# A nanobody against a RelE-family toxin

The target is a RelE-family toxin component of a Nocardioidaceae toxin-antitoxin system.

Target sequence: MKTEPHISGSAQNDIAHALEWSFETFGAAAEARYAALVAAAIAHAAQGPDGLGFKKRAELPGDVLSWHLSQSIMHSAGGRVRKPRHVLICRWVGDQLQVARLLHEVQDPALNFDPTTDWA

Starting nanobody, numbered sequentially: QVQLVESGGGSVQAGGSLRLSCAASGVIKSILRMGWFRQAPGKQREFVAAIHVLIDIGYYADSVKGRFTITRDNAKNTMYLQMDSLKPEDTAVYYCNAVGANESGTLYEYWGQGTQVTVSS

All structures here were computed, and every change in binding is a model's estimate for the variant's interface, not a measurement.

## L32S/Y59E

In the starting design, the first baseline, L32 of CDR1 grazed the target's A32, A77 and G78. Y59 of CDR2 lay against target E20 and E31, hydrogen-bonding to the latter. The double substitution scored below the baseline and was dropped. No reliable pose emerged. A glutamate between two target glutamates would plausibly be repelled, though the serine may also have contributed.

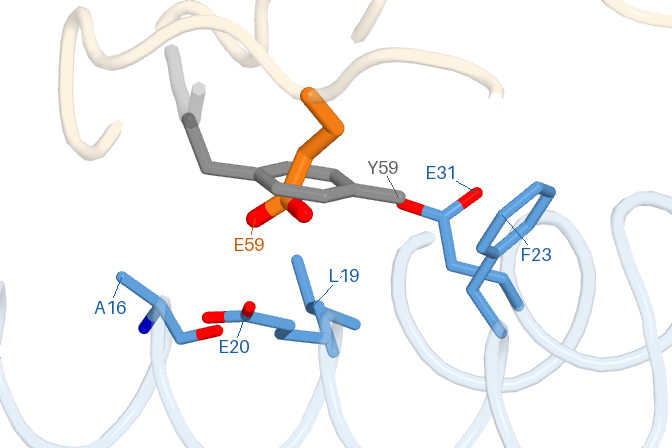
Y59E near target L19, E20 and E31, with the old side chain gray, the new one orange and target residues blue. Each close-up shows one of several predicted models, with close polar atoms joined by dashes; some don't hold up in repeat predictions, and the text doesn't count them.

## L54K

L54 of CDR2 rested on the target's helical A36 and A39. Lysine was predicted to be neutral and was not retained. It only brushed A39, and the binder's H52 lost its packing against target E31, suggesting that these contacts mattered little.

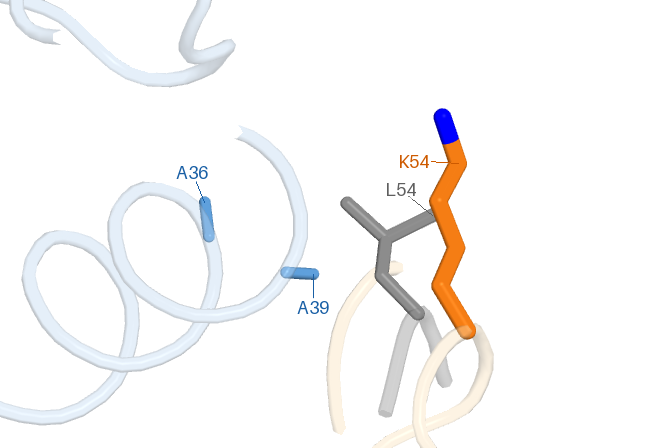
L54K beside target A36 and A39.

## R33Y/Y59W

The binder's R33, in CDR1, formed a salt bridge with target E31, the hydrogen-bond partner of Y59. Replacing both brought a large predicted loss. The model could not place this variant with confidence, perhaps because both polar links to E31 had been altered at once.

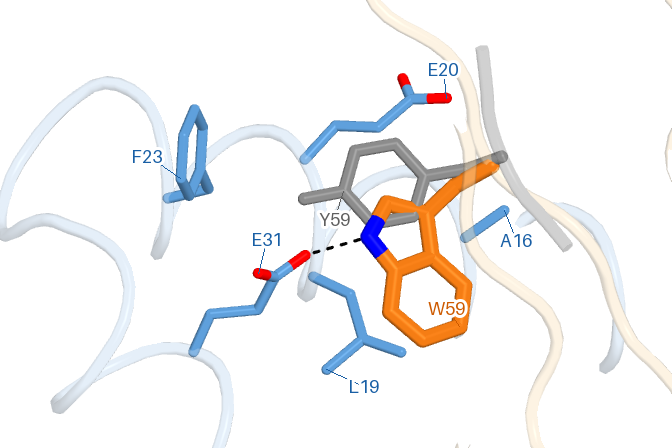
Y59W among target L19, E20, F23 and E31.

## V99I/G105D

In CDR3, V99 contacted target A32, while G105 skimmed the target loop at G78 and G79. Predicted affinity increased, and the pair entered the baseline. I99 reached A28 as well as A32, and D105 settled against both glycines, hydrogen-bonding to the G78 backbone. Glycine leaves its backbone accessible to such a partner, but either substitution could have supplied the gain.

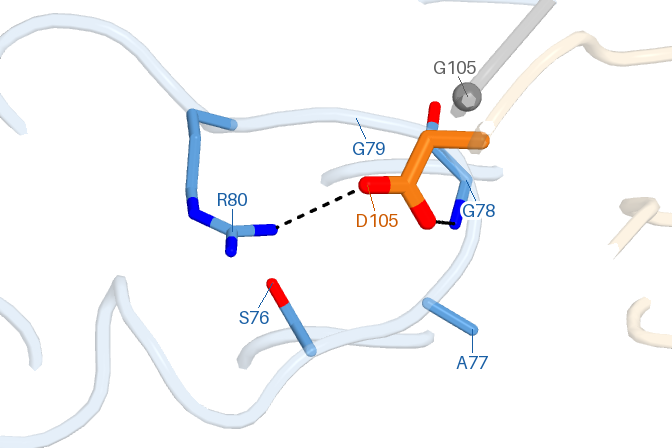
G105D at the target loop from S76 to R80.

## H52V/G58A

H52 of CDR2 touched target L19, E31 and A35 and hydrogen-bonded to E31, while G58 made glancing contact with target A16. The variant was predicted to bind more tightly and became the baseline. V52 kept only A35, and A58 remained marginal. However, the binder's Y59 gained target A16 and L19, as its I57 released A16. The pair may have let the tyrosine seat more fully on the helix.

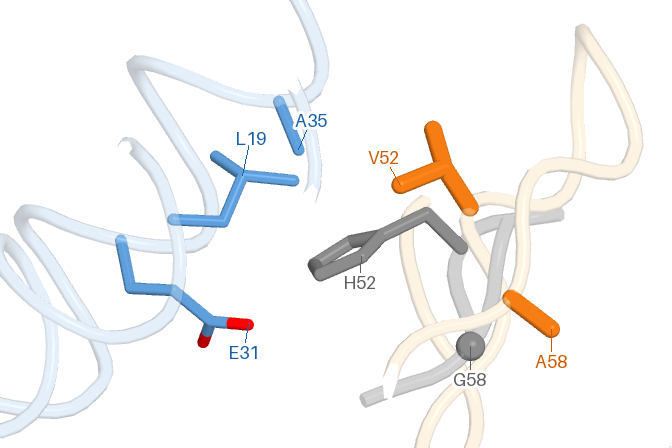
H52V/G58A with target L19, E31 and A35.

## L32I

By this step, the binder's L32 lay on target A36. Its isomer scored above the baseline and was carried forward. I32 touched the same alanine, so the contacts did not explain the gain, although branching nearer the backbone may have improved the fit.

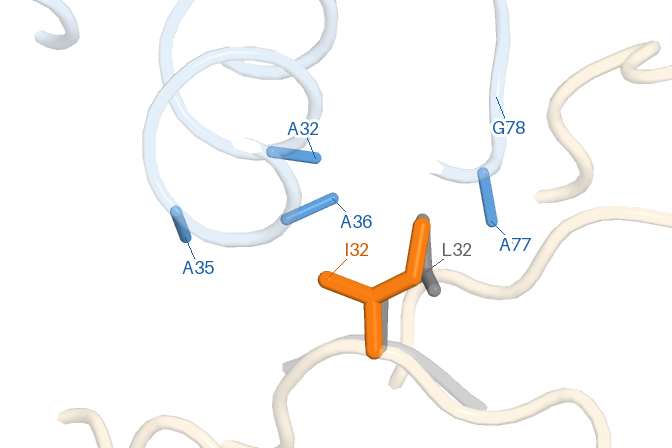
L32I near target A32, A35 and A36.

## R33Y/I55V

The binder's R33 still paired with target E31, and I55 of CDR2 met target I7 and A39. Predicted affinity decreased sharply, and no dependable pose was found. Removal of the salt bridge was a likely cause, but shortening I55 could not be excluded.

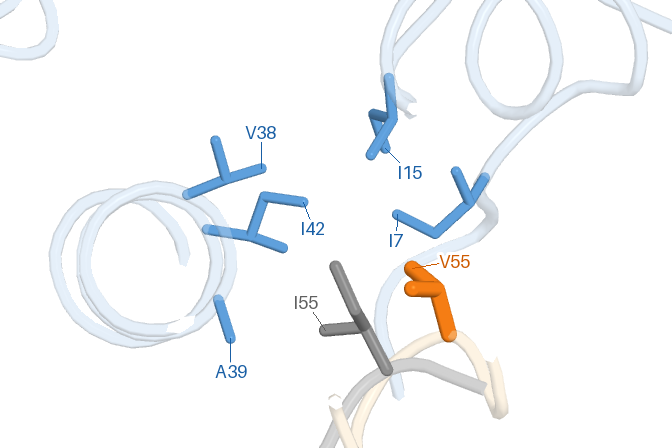
I55V near target I7, I15, V38 and A39.

## A58Y

A58 of CDR2 made only faint contact with target A16. Tyrosine was predicted to be strongly deleterious. It merely grazed target Q12, while the neighboring Y59 lost target E20. The large ring apparently disturbed the loop while adding little packing of its own.

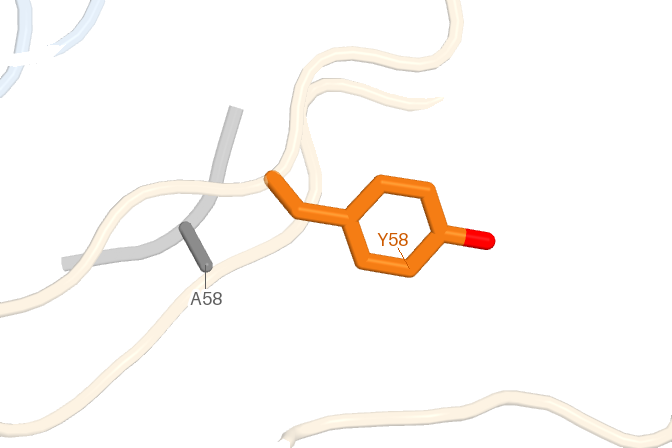
A58Y, with no target residue close enough to be drawn.

## V52L

The binder's V52 sat against target A35. With leucine there, the design scored far below the baseline. L52 added target A39, and D105 gained contacts with the target loop, but the binder's I55, I57 and Y59 lost target I7, I15 and E20, respectively. The longer side chain probably propped the rest of CDR2 away from the surface.

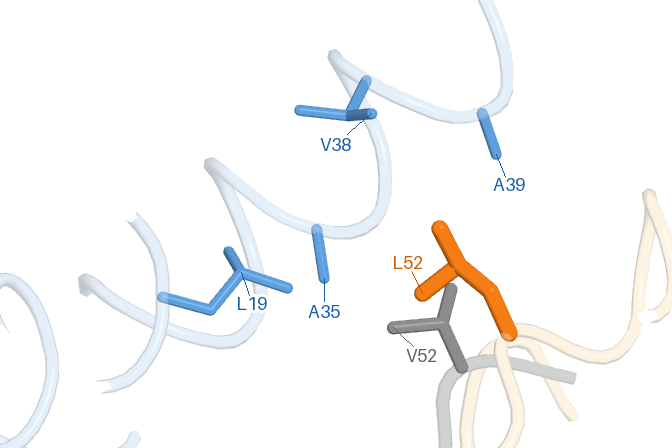
L52 replacing V52 near target L19, A35, V38 and A39.

## L54E

The binder's L54 now touched only target A39. Glutamate gave a predicted gain and joined the baseline. E54 kept that contact and formed no salt bridge, leaving the improvement unexplained. Since lysine had also been tolerated, the position was probably exposed enough to accommodate a charge.

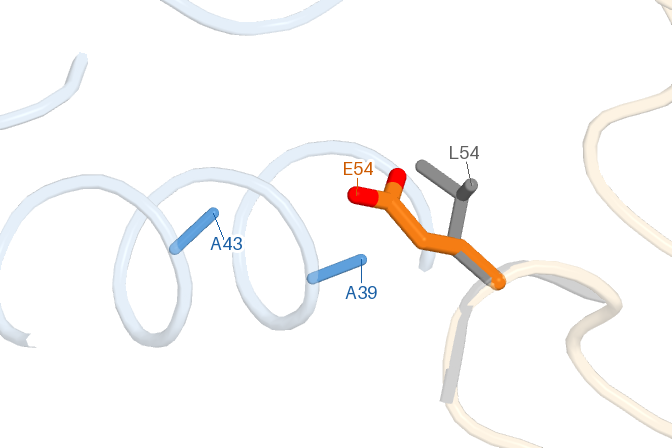
L54E beside target A39 and A43.

## I99K/L107M

Within CDR3, I99 covered target A28 and A32, and L107 spanned target A29, R33 and G78. This variant was predicted to bind much more weakly. K99 retained only A32 and M107 only G78, while D105 slipped off target G79. Flexible, unbranched chains seemed to cover this alanine-rich surface poorly, though their separate effects were unresolved.

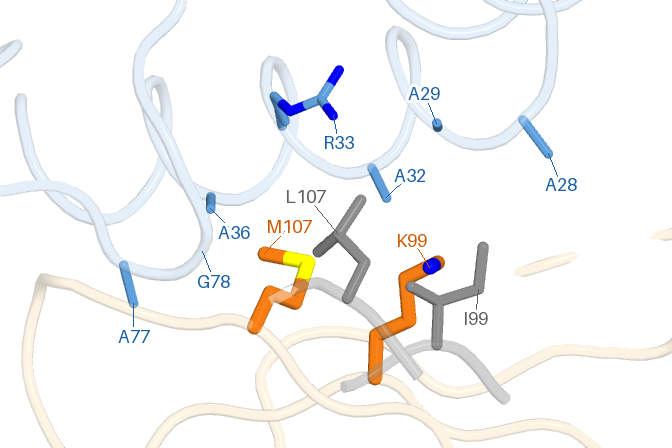
I99K/L107M with target A28, A29, A32, R33 and G78.

## R33K/A101Y

The binder's R33 supplied the salt bridge to target E31, and A101 of CDR3 touched target A77. A large predicted loss followed. K33 preserved the bridge, Y101 added target G78, and I32 and L107 gained alanine contacts. Yet framework F47 left target F23, Y59 lost packing on E31, and framework K65 lost its salt bridge to target E20. Either substitution might have tilted the binder, so retaining the charge alone was no safeguard.

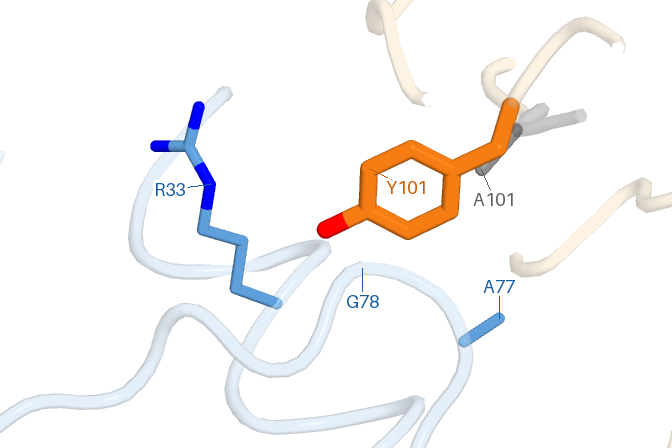
A101Y near target R33, A77 and G78.

## L107D

The binder's L107 lay across target A29, R33 and G78. Aspartate scored well below the baseline. It formed a salt bridge with target R33 and a hydrogen bond to the G79 backbone, but the leucine's packing disappeared and D105 lost G79. The polar bonds probably could not repay the loss of nonpolar contact and the cost of desolvating a carboxylate.

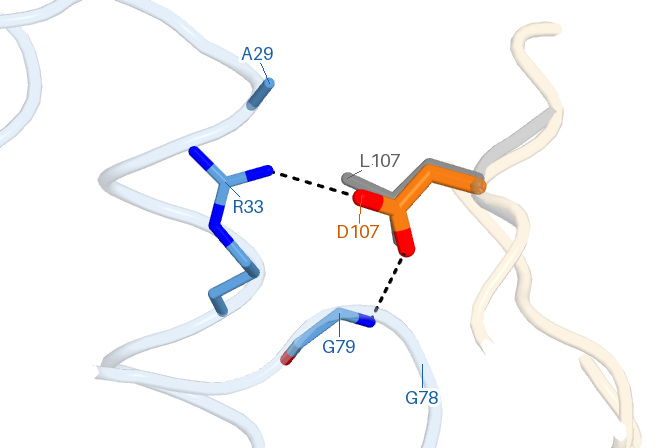
L107D with target A29, R33, G78 and G79.

## Y59F/L107G

The binder's Y59 contacted target A16, L19, E20 and E31, with a hydrogen bond to E31, while L107 covered target A29, R33 and G78. Predicted affinity fell steeply. F59, lacking the hydroxyl, kept only packing on L19 and E31, and G107 made no lasting contact. The binder's A101 and D105 also lost target A77 and G79, respectively. Both ends of the interface had thinned, so neither substitution could be singled out.

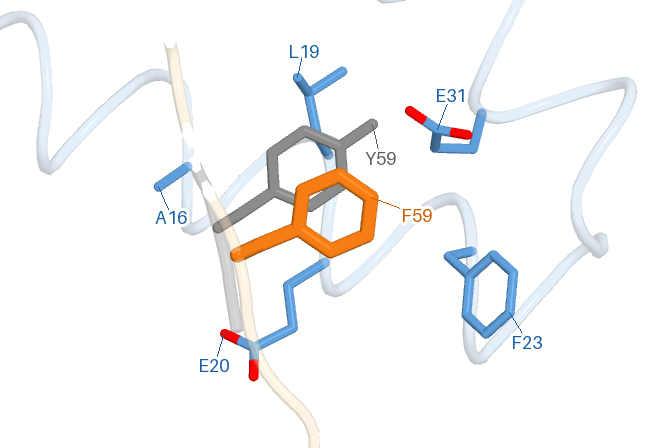
Y59F among target A16, L19, E20 and E31.

## I57R

I57 of CDR2 nestled against target I7, Q12 and I15. Arginine was predicted to be highly deleterious. It kept I7 and reached target E4 and the P5 backbone through a salt bridge and a hydrogen bond, but the pose shifted. Despite some new contacts elsewhere, the binder's F47, E54 and I55 lost target F23, A39 and I7, respectively. A long, charged chain evidently fitted this largely nonpolar site poorly.

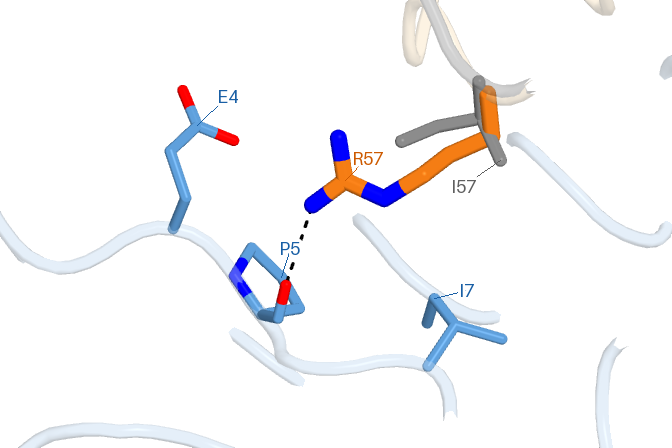
I57R with target E4, P5 and I7, the old binder laid onto the new pose.

## I32T

The binder's I32 rested on target A36. The threonine variant was predicted to bind far more weakly. T32 lost A36 and scarcely reached target A32. Threonine shares isoleucine's branching, so the position probably also needed length and nonpolar character.

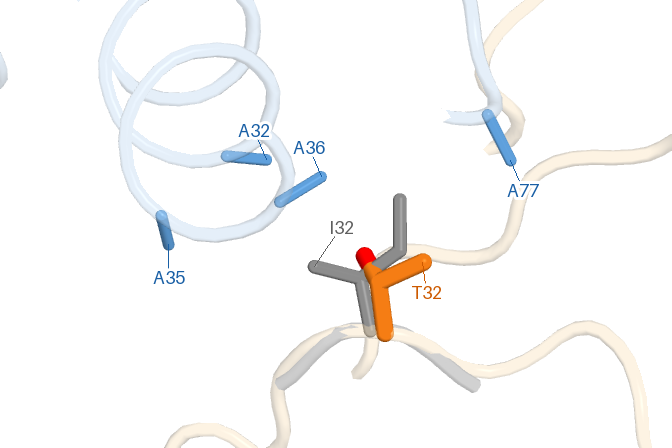
I32T near target A32, A35 and A36.

## R33Y/L107F

The binder's R33 bridged to target E31, and L107 contacted target A29, R33 and G78. Two aromatic replacements produced a large predicted loss and no trustworthy pose. Every variant containing R33Y had behaved this way, implicating the salt bridge, although that substitution was never tested alone.

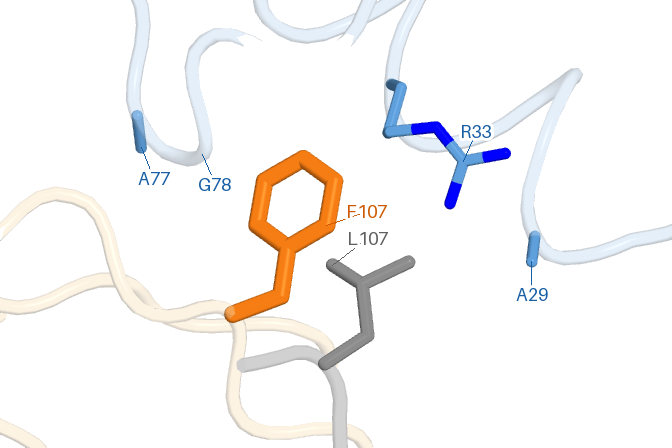
L107F near target A29, R33, A77 and G78.

## What the predictions favor

The best design carried L32I/H52V/L54E/G58A/V99I/G105D. It scored far above the start, with a confidently predicted interface.

Final sequence: QVQLVESGGGSVQAGGSLRLSCAASGVIKSIIRMGWFRQAPGKQREFVAAIVVEIDIAYYADSVKGRFTITRDNAKNTMYLQMDSLKPEDTAVYYCNAIGANESDTLYEYWGQGTQVTVSS

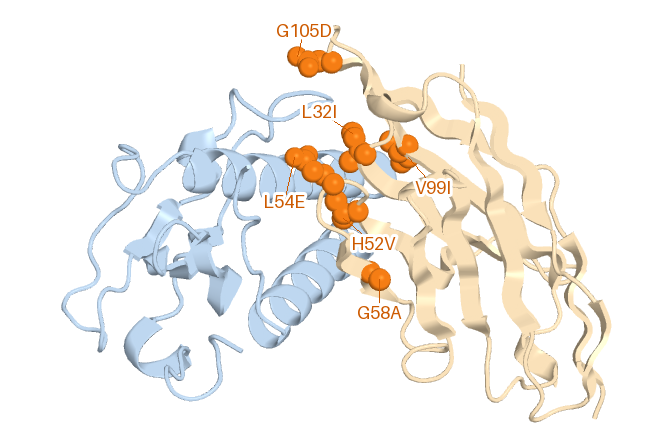
The final complex, with the target pale blue, the binder pale orange and the side chains that differ from the start as orange spheres.

The predictions favored branched, nonpolar side chains against the target's alanine-rich helix: the binder's I32 on A36, V52 on A35, I99 on A28 and A32, and L107 on A29 and the neighboring target R33. The binder's I55 and I57 covered the patch around target I7, and framework F37 and F47 met target F23.

The favored polar arrangement kept the binder's R33 and Y59 on target E31 and K65 on target E20. Aspartate at binder position 105 suited the target's glycine loop, and glutamate was preferred at 54.

The changes to avoid were extra bulk at binder positions 52 and 58, a small polar residue at 32, charge at 57 or 107, and probably any replacement of R33 or Y59. New salt bridges that displaced nonpolar packing were predicted to weaken binding.